A histidine sits in a short loop between two helices of the antitoxin PezA, from Eubacteriales, with charged and polar side chains on either side. PezA is the target here, and the binder is an antibody Fv. Every structure and binding effect below comes from computation, so however believable they look, none has been measured.

The target sequence: MNNRIRELRKSLHLSQTEFAREIGLKQNAISYMEKNGSTVTEQNIKAICARFHVNEDWLRSGSGNMFLEYNRRQEEFFAVFGALSPILQDYLIKTARDLLDAQLKLQSFPGEASQ

The starting antibody: VH: EVQLVESGGGLIQPGGSLRLSCAASGLILIKYYMSWVRQAPGKGLEWVSVIYTRGDTDYADSVKGRFTISRDNSKNTLYLQMNSLRAEDTAVYYCARQGSMLDSWGQGTLVTVSS VL: DIQMTQSPSSLSASVGDRVTITCQASQDIDDSLNWYQQKPGKAPKLLIYDADDLHTGVPSRFSGSGSGTDFTFTISSLQPEDIATYYCQQTFSDPLTFGQGTRLEIK

The predicted pose of the binder on its target:
Amino acid sequence: MNNRIRELRKSLHLSQTEFAREIGLKQNAISYMEKNGSTVTEQNIKAICARFHVNEDWLRSGSGNMFLEYNRRQEEFFAVFGALSPILQDYLIKTARDLLDAQLKLQSFPGEASQ
Amino acid sequence: EVQLVESGGGLIQPGGSLRLSCAASGLILIKYYMSWVRQAPGKGLEWVSVIYTRGDTDYADSVKGRFTISRDNSKNTLYLQMNSLRAEDTAVYYCARQGSMLDSWGQGTLVTVSS
Amino acid sequence: DIQMTQSPSSLSASVGDRVTITCQASQDIDDSLNWYQQKPGKAPKLLIYDADDLHTGVPSRFSGSGSGTDFTFTISSLQPEDIATYYCQQTFSDPLTFGQGTRLEIK
């Protein structure tokens, strides 16, 4: 697991300081986790996987792909949404819901497939 | 193709203020850490500031409290507000994408602080 | 802050020579070190990242090695277009500090 945390961080092109910031830790915690044989807490595993959209099975055992699969539009949306203030996030959700309602009322509109 | 174009440099007296701009095309600024790096004439490179994807920031000690990094996501533009300028702030200022590497650099804008 | 000490400060060599530049970190930075080339009036250009990984489109005559505190940059056969200033940079932790630079000239 320790080497895969390092591999993940390198694939994201993040310094240890930057990687730590993304999950609410300090640089020395990432340095420790990347050290071969160090213990990584369940909380930190979950934080890494949630923040960077990592496949937990890959992180724990190397099984499957490193990242959970997202299409290009979903990645852009998540980046934009995460950068908005909470008030603007709420507004965006409302607007998206109104658009979905309008699409359903048109009946002939090609529906968005499951994400 | 990624393109970063800096502007807003010029001649200013000590104690003055300038705002630098970095217009980006071919990348979406909110997906990446963005930084300013400066180079005094005939001198080496100095990291100045970074803005992270969540909007938090960090600064070199030499500029902390005087400079403010920010971005306008709708214009895909990075800014550096420089206040209380000193002669030692004279440099070419580059914007760049930050990470475990600085692989996208603008061409720089010159700031000269002299009386 | 992590200090980066680069040597030599300047270097003169002939076309076809092997050129070696060193960089020393004030603490262990694992392999988190990059090498940049800067030509006069131009922005720096990334050559090597993570101590020994060649950036896309960079000629194979450029190489890097090392880990921990001691790092080496090598040009296996110097070409006329390699005249530049070369910088190392640590990317282990903010602030991302640079070496002082090495000016390379052709004899």
């Amino acid at each position: 697991m320790n080497n895969r945390i390092r591999e993940l961080r390198k694939s994201l092109h993040l310094s240890q300081t930057e990687f730590a910031r993304e999950i609410g830790l300090k640089q020395n915690a990432i340095s420790y986790m990347e050290k071969n044989g160090s213990t990584v807490t369940e909380q930190n595993i979950k934080a890494i996987c949630a923040r960077f959209h990592v496949n937990e099975d890959w992180l724990r055992s190397g099984s499957g792909n490193m990242f959970l699969e997202y299409n290009r539009r979903q990645e852009e949306f998540f980046a934009v949404f995460g950068a908005l203030s909470p008030i603007l996030q709420d507004y965006l959700i409302k607007t998206a819901r109104d658009l979905l309602d309008a699409q359903l009322k048109l009946q002939s509109f090609p529906g968005e497939a499951s994400q | 193709e990624v393109q970063l174009v800096e502007s807003g440099g010029g001649l200013i007296q000590p104690g003055g203020s300038l705002r630098l701009s970095c217009a980006a095309s071919g990348l979406i600024l909110i997906k990446y850490y963005m930084s300013w790096v400066r180079q005094a004439p005939g001198k080496g490179l100095e990291w100045v500031s970074v803005i992270y994807t969540r909007g938090d920031t960090d600064y070199a000690d030499s500029v902390k409290g005087r400079f403010t990094i920010s971005r306008d996501n709708s214009k895909n533009t990075l800014y550096l507000q420089m206040n209380s300028l000193r002669a030692e702030d004279t440099a070419v200022y580059y914007c760049a994408r930050q990470g475990s590497m600085l692989d996208s650099w603008g061409q720089g804008t010159l700031v000269t602080v002299s009386s | 802050d992590i200090q980066m000490t680069q040597s030599p400060s300047s270097l003169s060599a002939s076309v076809g020579d092997r050129v070696t530049i060193t960089c020393q970190a004030s603490q262990d930075i694992d392999d988190s070190l990059n090498w940049y080339q800067q030509k006069p009036g131009k922005a720096p250009k990334l050559l090597i990242y993570d101590a020994d990984d060649l950036h896309t489109g960079v000629p194979s005559r450029f190489s890097g090695s090392g880990s921990g505190t001691d790092f080496t940059f090598t040009i296996s056969s110097l070409q006329p277009e390699d005249i530049a200033t070369y910088y190392c940079q640590q990317t282990f932790s903010d602030p991302l500090t640079f070496g002082q630079g090495t000016r390379l000239e052709i004899k």

Residues are numbered sequentially along each chain, not by an antibody scheme. Each candidate is made from and compared with the reference, the best design so far. At first that is the starting antibody, which has no reliable placement on PezA.

The first candidate carries heavy Y52E, and predicted affinity is about the same. With either the aromatic ring or the acid, the complex is too uncertain to read contacts from.

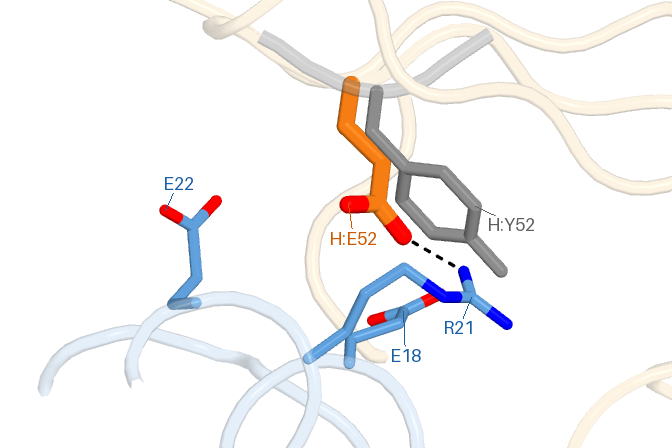
Heavy Y52E with PezA's E18, R21 and E22, showing the old side chain in gray, the new one in orange and target residues in blue. The close-ups each come from a single predicted structure, whose polar contacts are dashed; a bond that most other predictions lack is treated as absent in the text.

With light D50N, computed binding holds level. Removing this negative charge from CDR-L2 leaves the antibody's position unresolved.

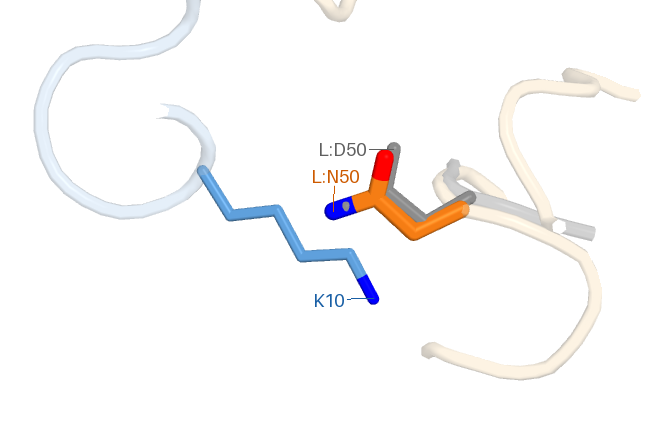
Light D50N with PezA's K10.

Light F92A also leaves predicted affinity essentially unchanged. The alanine's backbone hydrogen-bonds to the target's T17, but that brings no overall gain, and the starting antibody remains the reference.

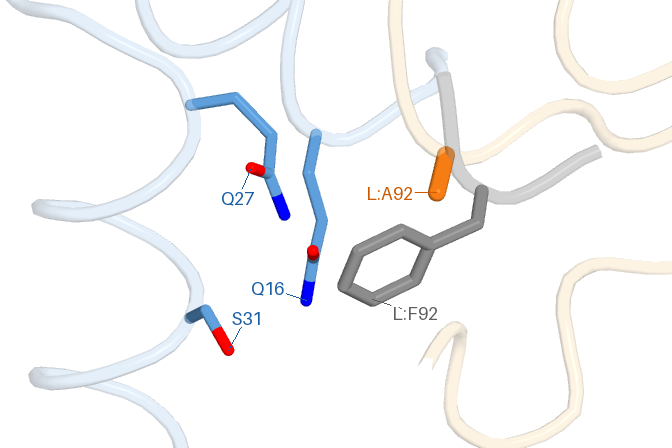
Light F92A with target residues Q16, Q27 and S31.

Heavy D58R sends computed binding down. It reverses a charge in CDR-H2, but neither version docks reliably, so contacts cannot explain the loss.

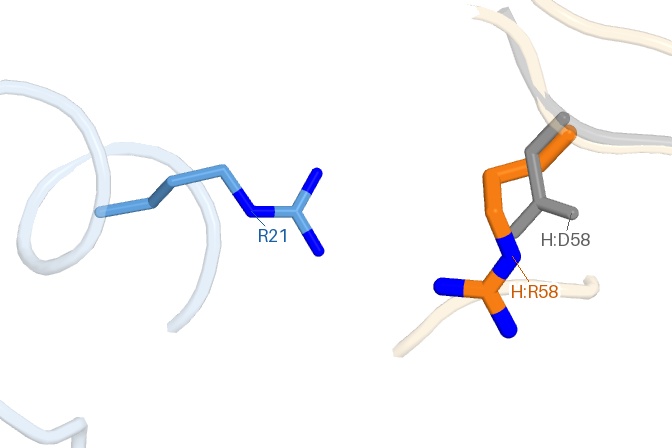
Heavy D58R with PezA's R21, the old binder overlaid on the new pose.

Next comes light T91H, and predicted affinity increases sharply. The antibody now has a credible placement, with the new CDR-L3 histidine resting against S15 in the target's loop. The ring may fill space that threonine cannot reach. This candidate becomes the reference.

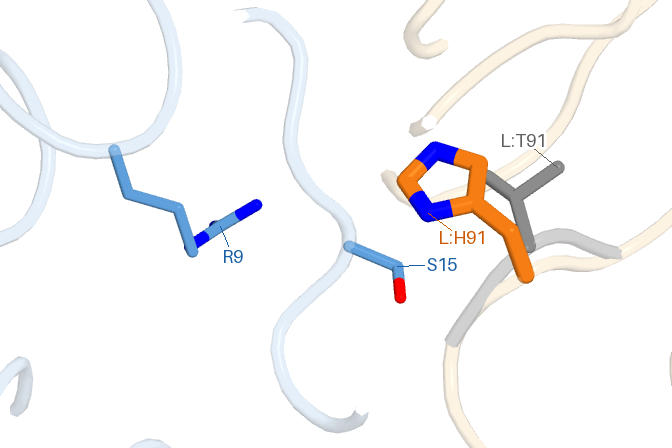
Light T91H with PezA's R9 and S15, the old binder overlaid on the new pose.

With heavy Q98K, computed binding goes far down. The glutamine hydrogen-bonds to PezA's E18. Lysine might seem a natural partner for that acid, but it instead bonds to the backbone of the target's L12 and H13 and leans on H13. The antibody shifts, and heavy S100 loses its backbone pairing and packing with H13. New links from heavy S100 to target E18 and from light D53 to target K10 apparently do not compensate.

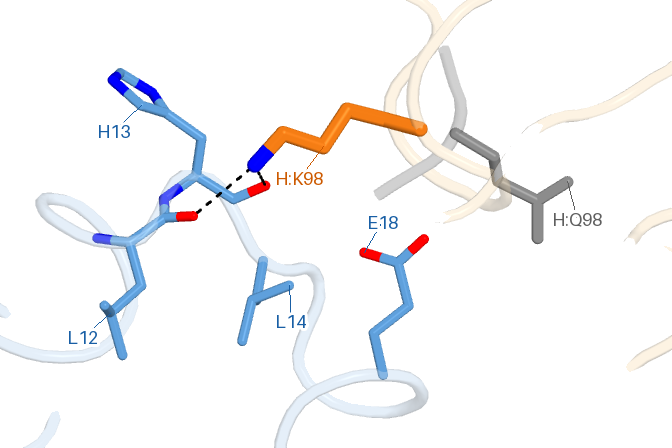
Heavy Q98K with PezA's L12, H13, L14 and E18, the old binder overlaid on the new pose.

Heavy Y52L decreases predicted affinity steeply. The tyrosine lies against the target's R21, whereas leucine leaves no dependable complex. A flat aromatic face probably suits arginine better than a branched side chain does.

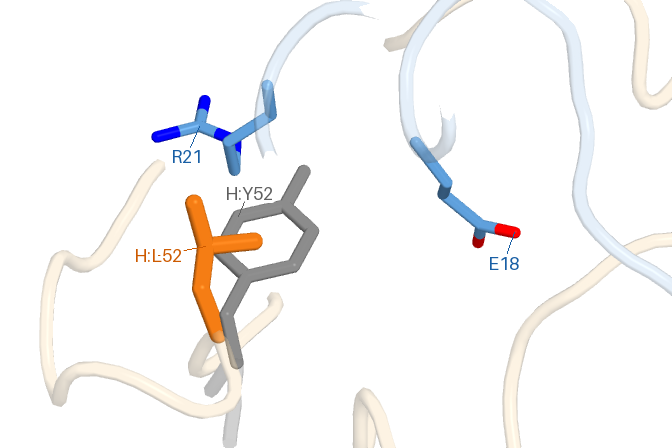
Heavy Y52L overlaid on the earlier pose, with PezA's E18 and R21.

Light D31S takes computed binding a long way down. The aspartate forms salt bridges with PezA's R6 and K10, and with serine the docking becomes uncertain. A neutral hydroxyl seems a poor substitute for an acid at this positive patch.

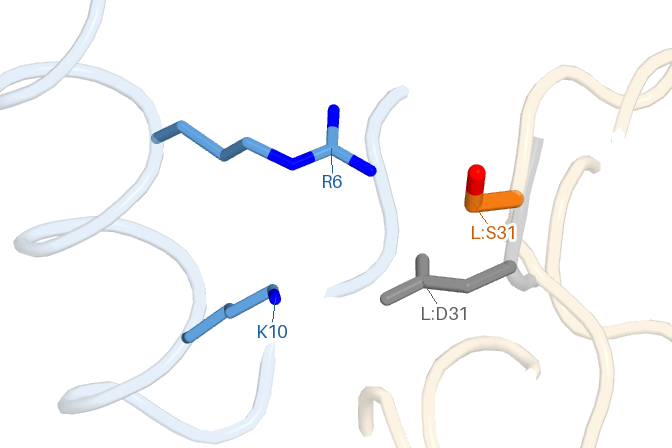
Light D31S with target residues R6 and K10.

Pairing heavy Y52R with light D30N greatly decreases predicted affinity. In the reference, heavy Y52 touches target R21, while light D30 forms a salt bridge with target R6 despite lying near another acid, PezA's E34. The candidate has no clear placement, and either mutation could be responsible.

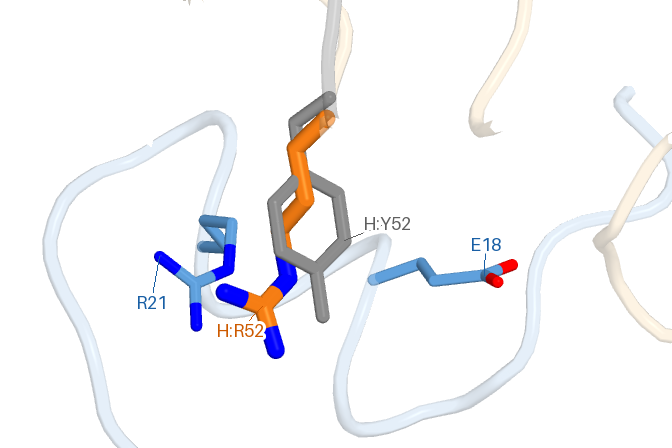
Heavy Y52R overlaid on the earlier pose, with PezA's E18 and R21.

Heavy D56W and light D53K arrive together, and computed binding goes up. Heavy position 56 trades a salt bridge with target R21 for tryptophan packing against it. Heavy D58 takes over the salt bridge, and heavy Y52 gains contact with target E18. Light position 53 has no lasting contact before or after. The contacts point toward the tryptophan, but neither mutation is tested alone. Both enter the new reference.

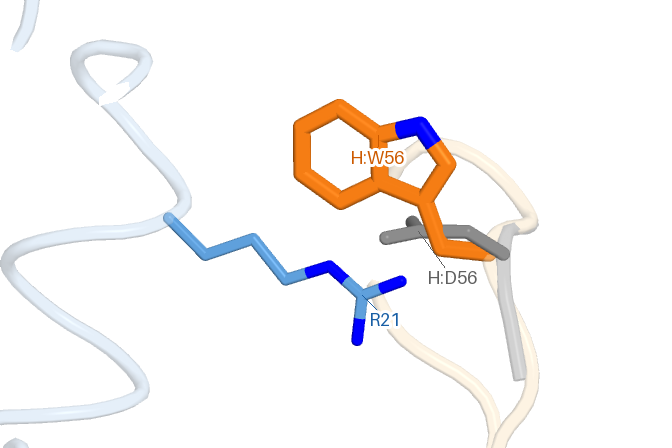
Heavy D56W with PezA's R21.

Combining heavy G99S with light D31T makes predicted affinity decrease sharply. The glycine grazes PezA's H13, S15 and E18, and serine grazes only H13 and E18. At light 31, the salt bridges to target R6 and K10 give way to a hydrogen bond with K10. The antibody shifts and makes new light-chain contacts, but heavy R54 loses its salt bridge to target E22, and heavy S100 loses part of its hold on the loop. The two mutations' effects cannot be separated.

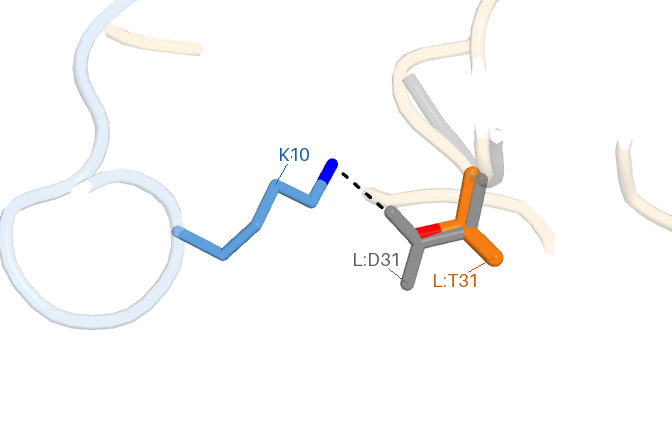
Light D31T with PezA's K10, the old binder overlaid on the new pose.

Heavy Y52R, now on its own, drives computed binding far down. The tyrosine's packing against the target's E18 and R21 is replaced by an unresolved complex. Repulsion from R21 may contribute, but neutral leucine also fares badly, so losing the ring is the simpler explanation.

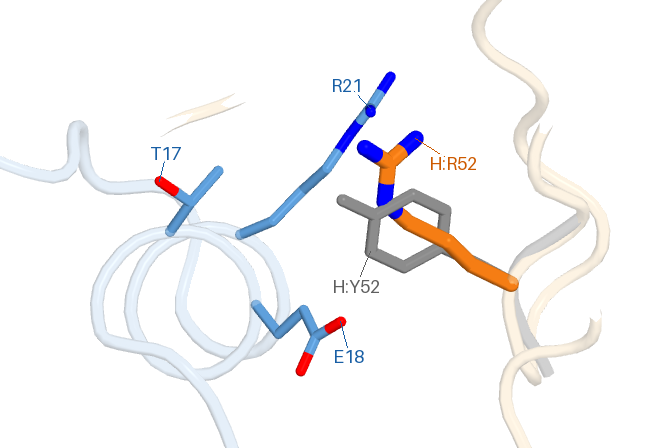
Heavy Y52R overlaid on the earlier pose, with PezA's T17, E18 and R21.

With heavy S100T, there is a large decrease in predicted affinity. The serine nestles against PezA's H13 and L14, hydrogen-bonding to the H13 backbone through both its own backbone and its hydroxyl. Threonine keeps a hydroxyl yet yields no trustworthy placement, which suggests there is no room for its extra methyl group.

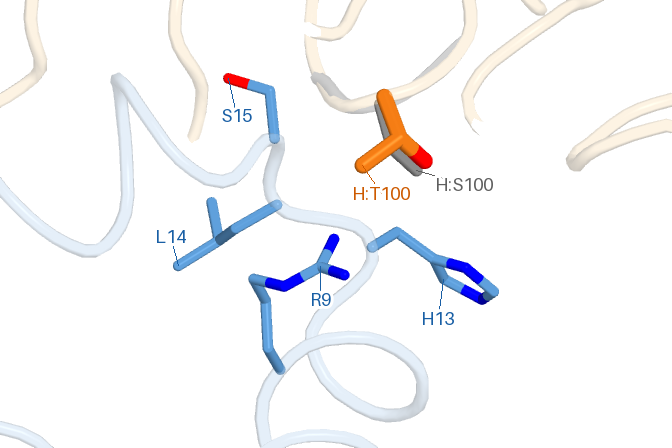
Heavy S100T overlaid on the earlier pose, with PezA's R9, H13, L14 and S15.

A candidate carrying heavy I30L and light H91N sees computed binding go down. The leucine reaches the target's L100, where isoleucine has no persistent contact, and the asparagine touches target S15 as histidine does. These contacts do not account for the decline.

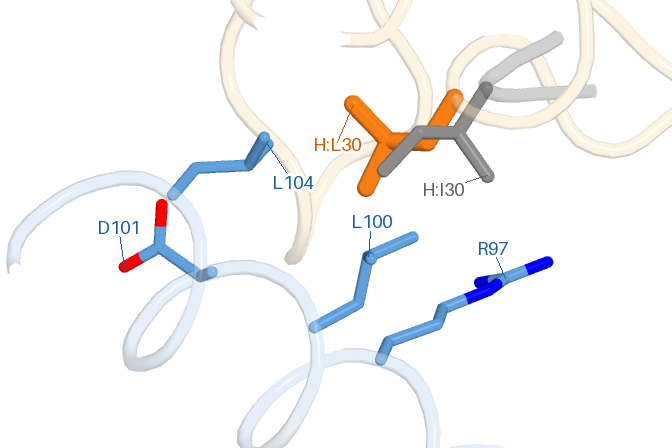
Heavy I30L with target residues R97, L100, D101 and L104.

Light D94P decreases predicted affinity. Both side chains sit against PezA's T17, but heavy Y52 loses its contact with target E18. Proline's rigid backbone may nudge the fit beyond CDR-L3.

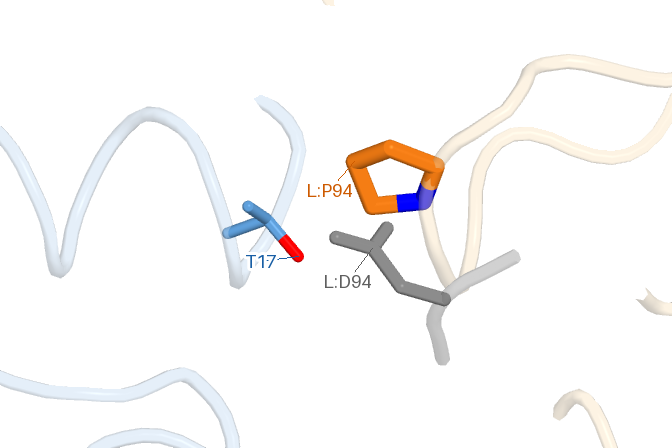
Light D94P with PezA's T17.

When heavy G99L joins light F92S, computed binding goes down steeply. Leucine presses on target H13, which glycine only brushes, and light 92 swaps packing against target Q27 for a backbone hydrogen bond to T17. Heavy D58 loses its salt bridge to target R21, and heavy S100 loses its side-chain bond to H13. Crowding at the loop is plausible, though neither mutation is isolated.

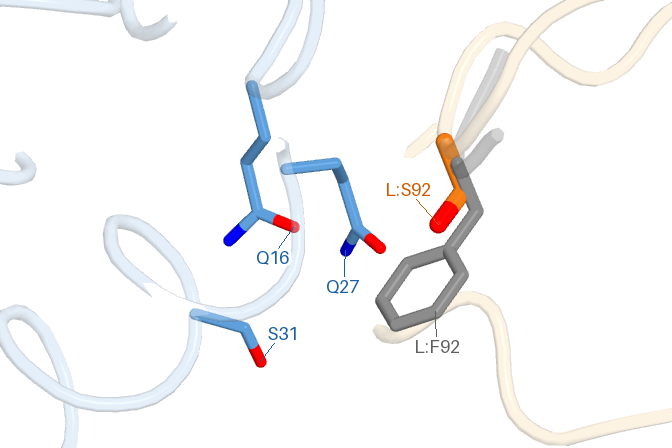
Light F92S with target residues Q16, Q27 and S31.

Heavy S100L greatly decreases predicted affinity. Leucine cannot make serine's side-chain hydrogen bond to the backbone of PezA's H13, and no reliable complex emerges. As with threonine, added bulk is a likely problem.

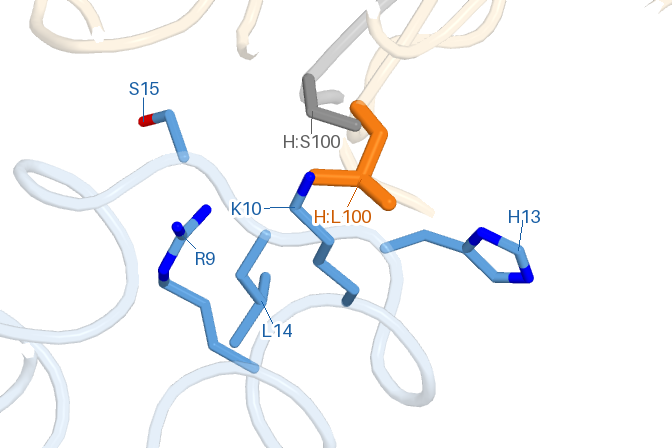
Heavy S100L with PezA's R9, K10, H13, L14 and S15.

With light F92I, computed binding goes up. Phenylalanine contacts the target's Q27, while isoleucine contacts both Q16 and Q27 and adds a backbone hydrogen bond to T17. The alanine and serine candidates make that bond too without improving, albeit in other backgrounds, so the broader packing is the likelier benefit. This candidate becomes the reference.

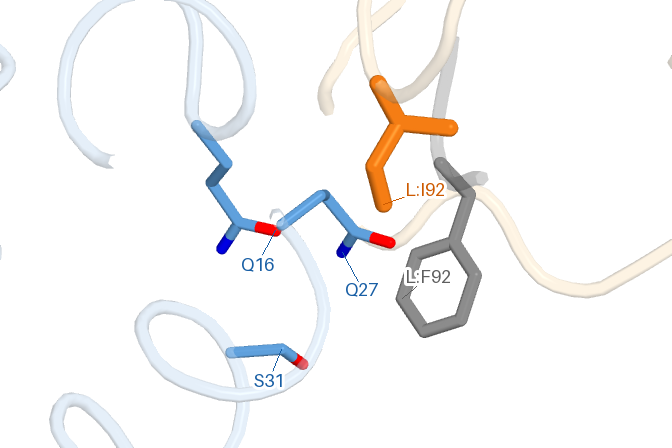
Light F92I with target residues Q16, Q27 and S31.

That design is the best overall, carrying heavy D56W with light D53K, T91H and F92I. Its predicted affinity is far above that of the start, and its modelled interface is moderately confident.

The final antibody: VH: EVQLVESGGGLIQPGGSLRLSCAASGLILIKYYMSWVRQAPGKGLEWVSVIYTRGWTDYADSVKGRFTISRDNSKNTLYLQMNSLRAEDTAVYYCARQGSMLDSWGQGTLVTVSS VL: DIQMTQSPSSLSASVGDRVTITCQASQDIDDSLNWYQQKPGKAPKLLIYDADKLHTGVPSRFSGSGSGTDFTFTISSLQPEDIATYYCQQHISDPLTFGQGTRLEIK

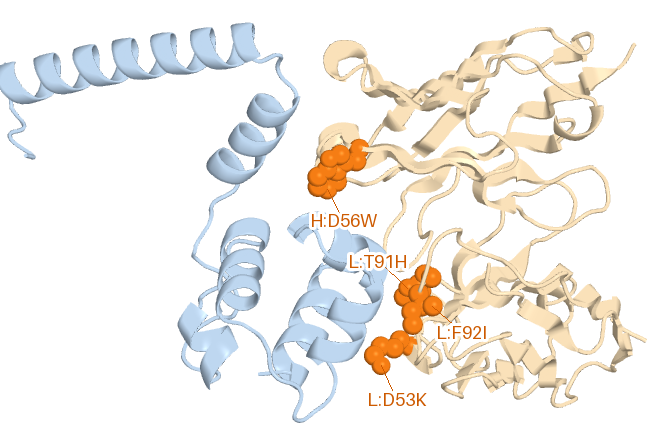
The whole final complex, with PezA in pale blue, the antibody in pale orange and side chains that differ from the start as orange spheres.

So what does PezA want from a binder? At its loop from H13 to S15, the predictions favor a close fit: a small serine at heavy 100 bonding to the H13 backbone, probably glycine at heavy 99, and histidine at light 91 against S15. Nearby, they favor a branched hydrophobic isoleucine at light 92 against target Q16 and Q27.

On the helix after the loop, the favored arrangement surrounds target R21 with aromatic rings at heavy 52 and 56 and an acid at heavy 58. Heavy Q98 supplies a neutral hydrogen bond to target E18, while heavy Y33 and R54 engage target E22. PezA's positive R6 and K10 are met by acids at light 30, 31 and 50, with the clearest evidence for light D31.

The predictions argue against adding bulk at heavy 100, removing the ring at heavy 52, neutralizing light 31, or placing lysine at heavy 98, arginine at heavy 58 or proline at light 94. They favor new contacts that leave the hold on the histidine's loop intact.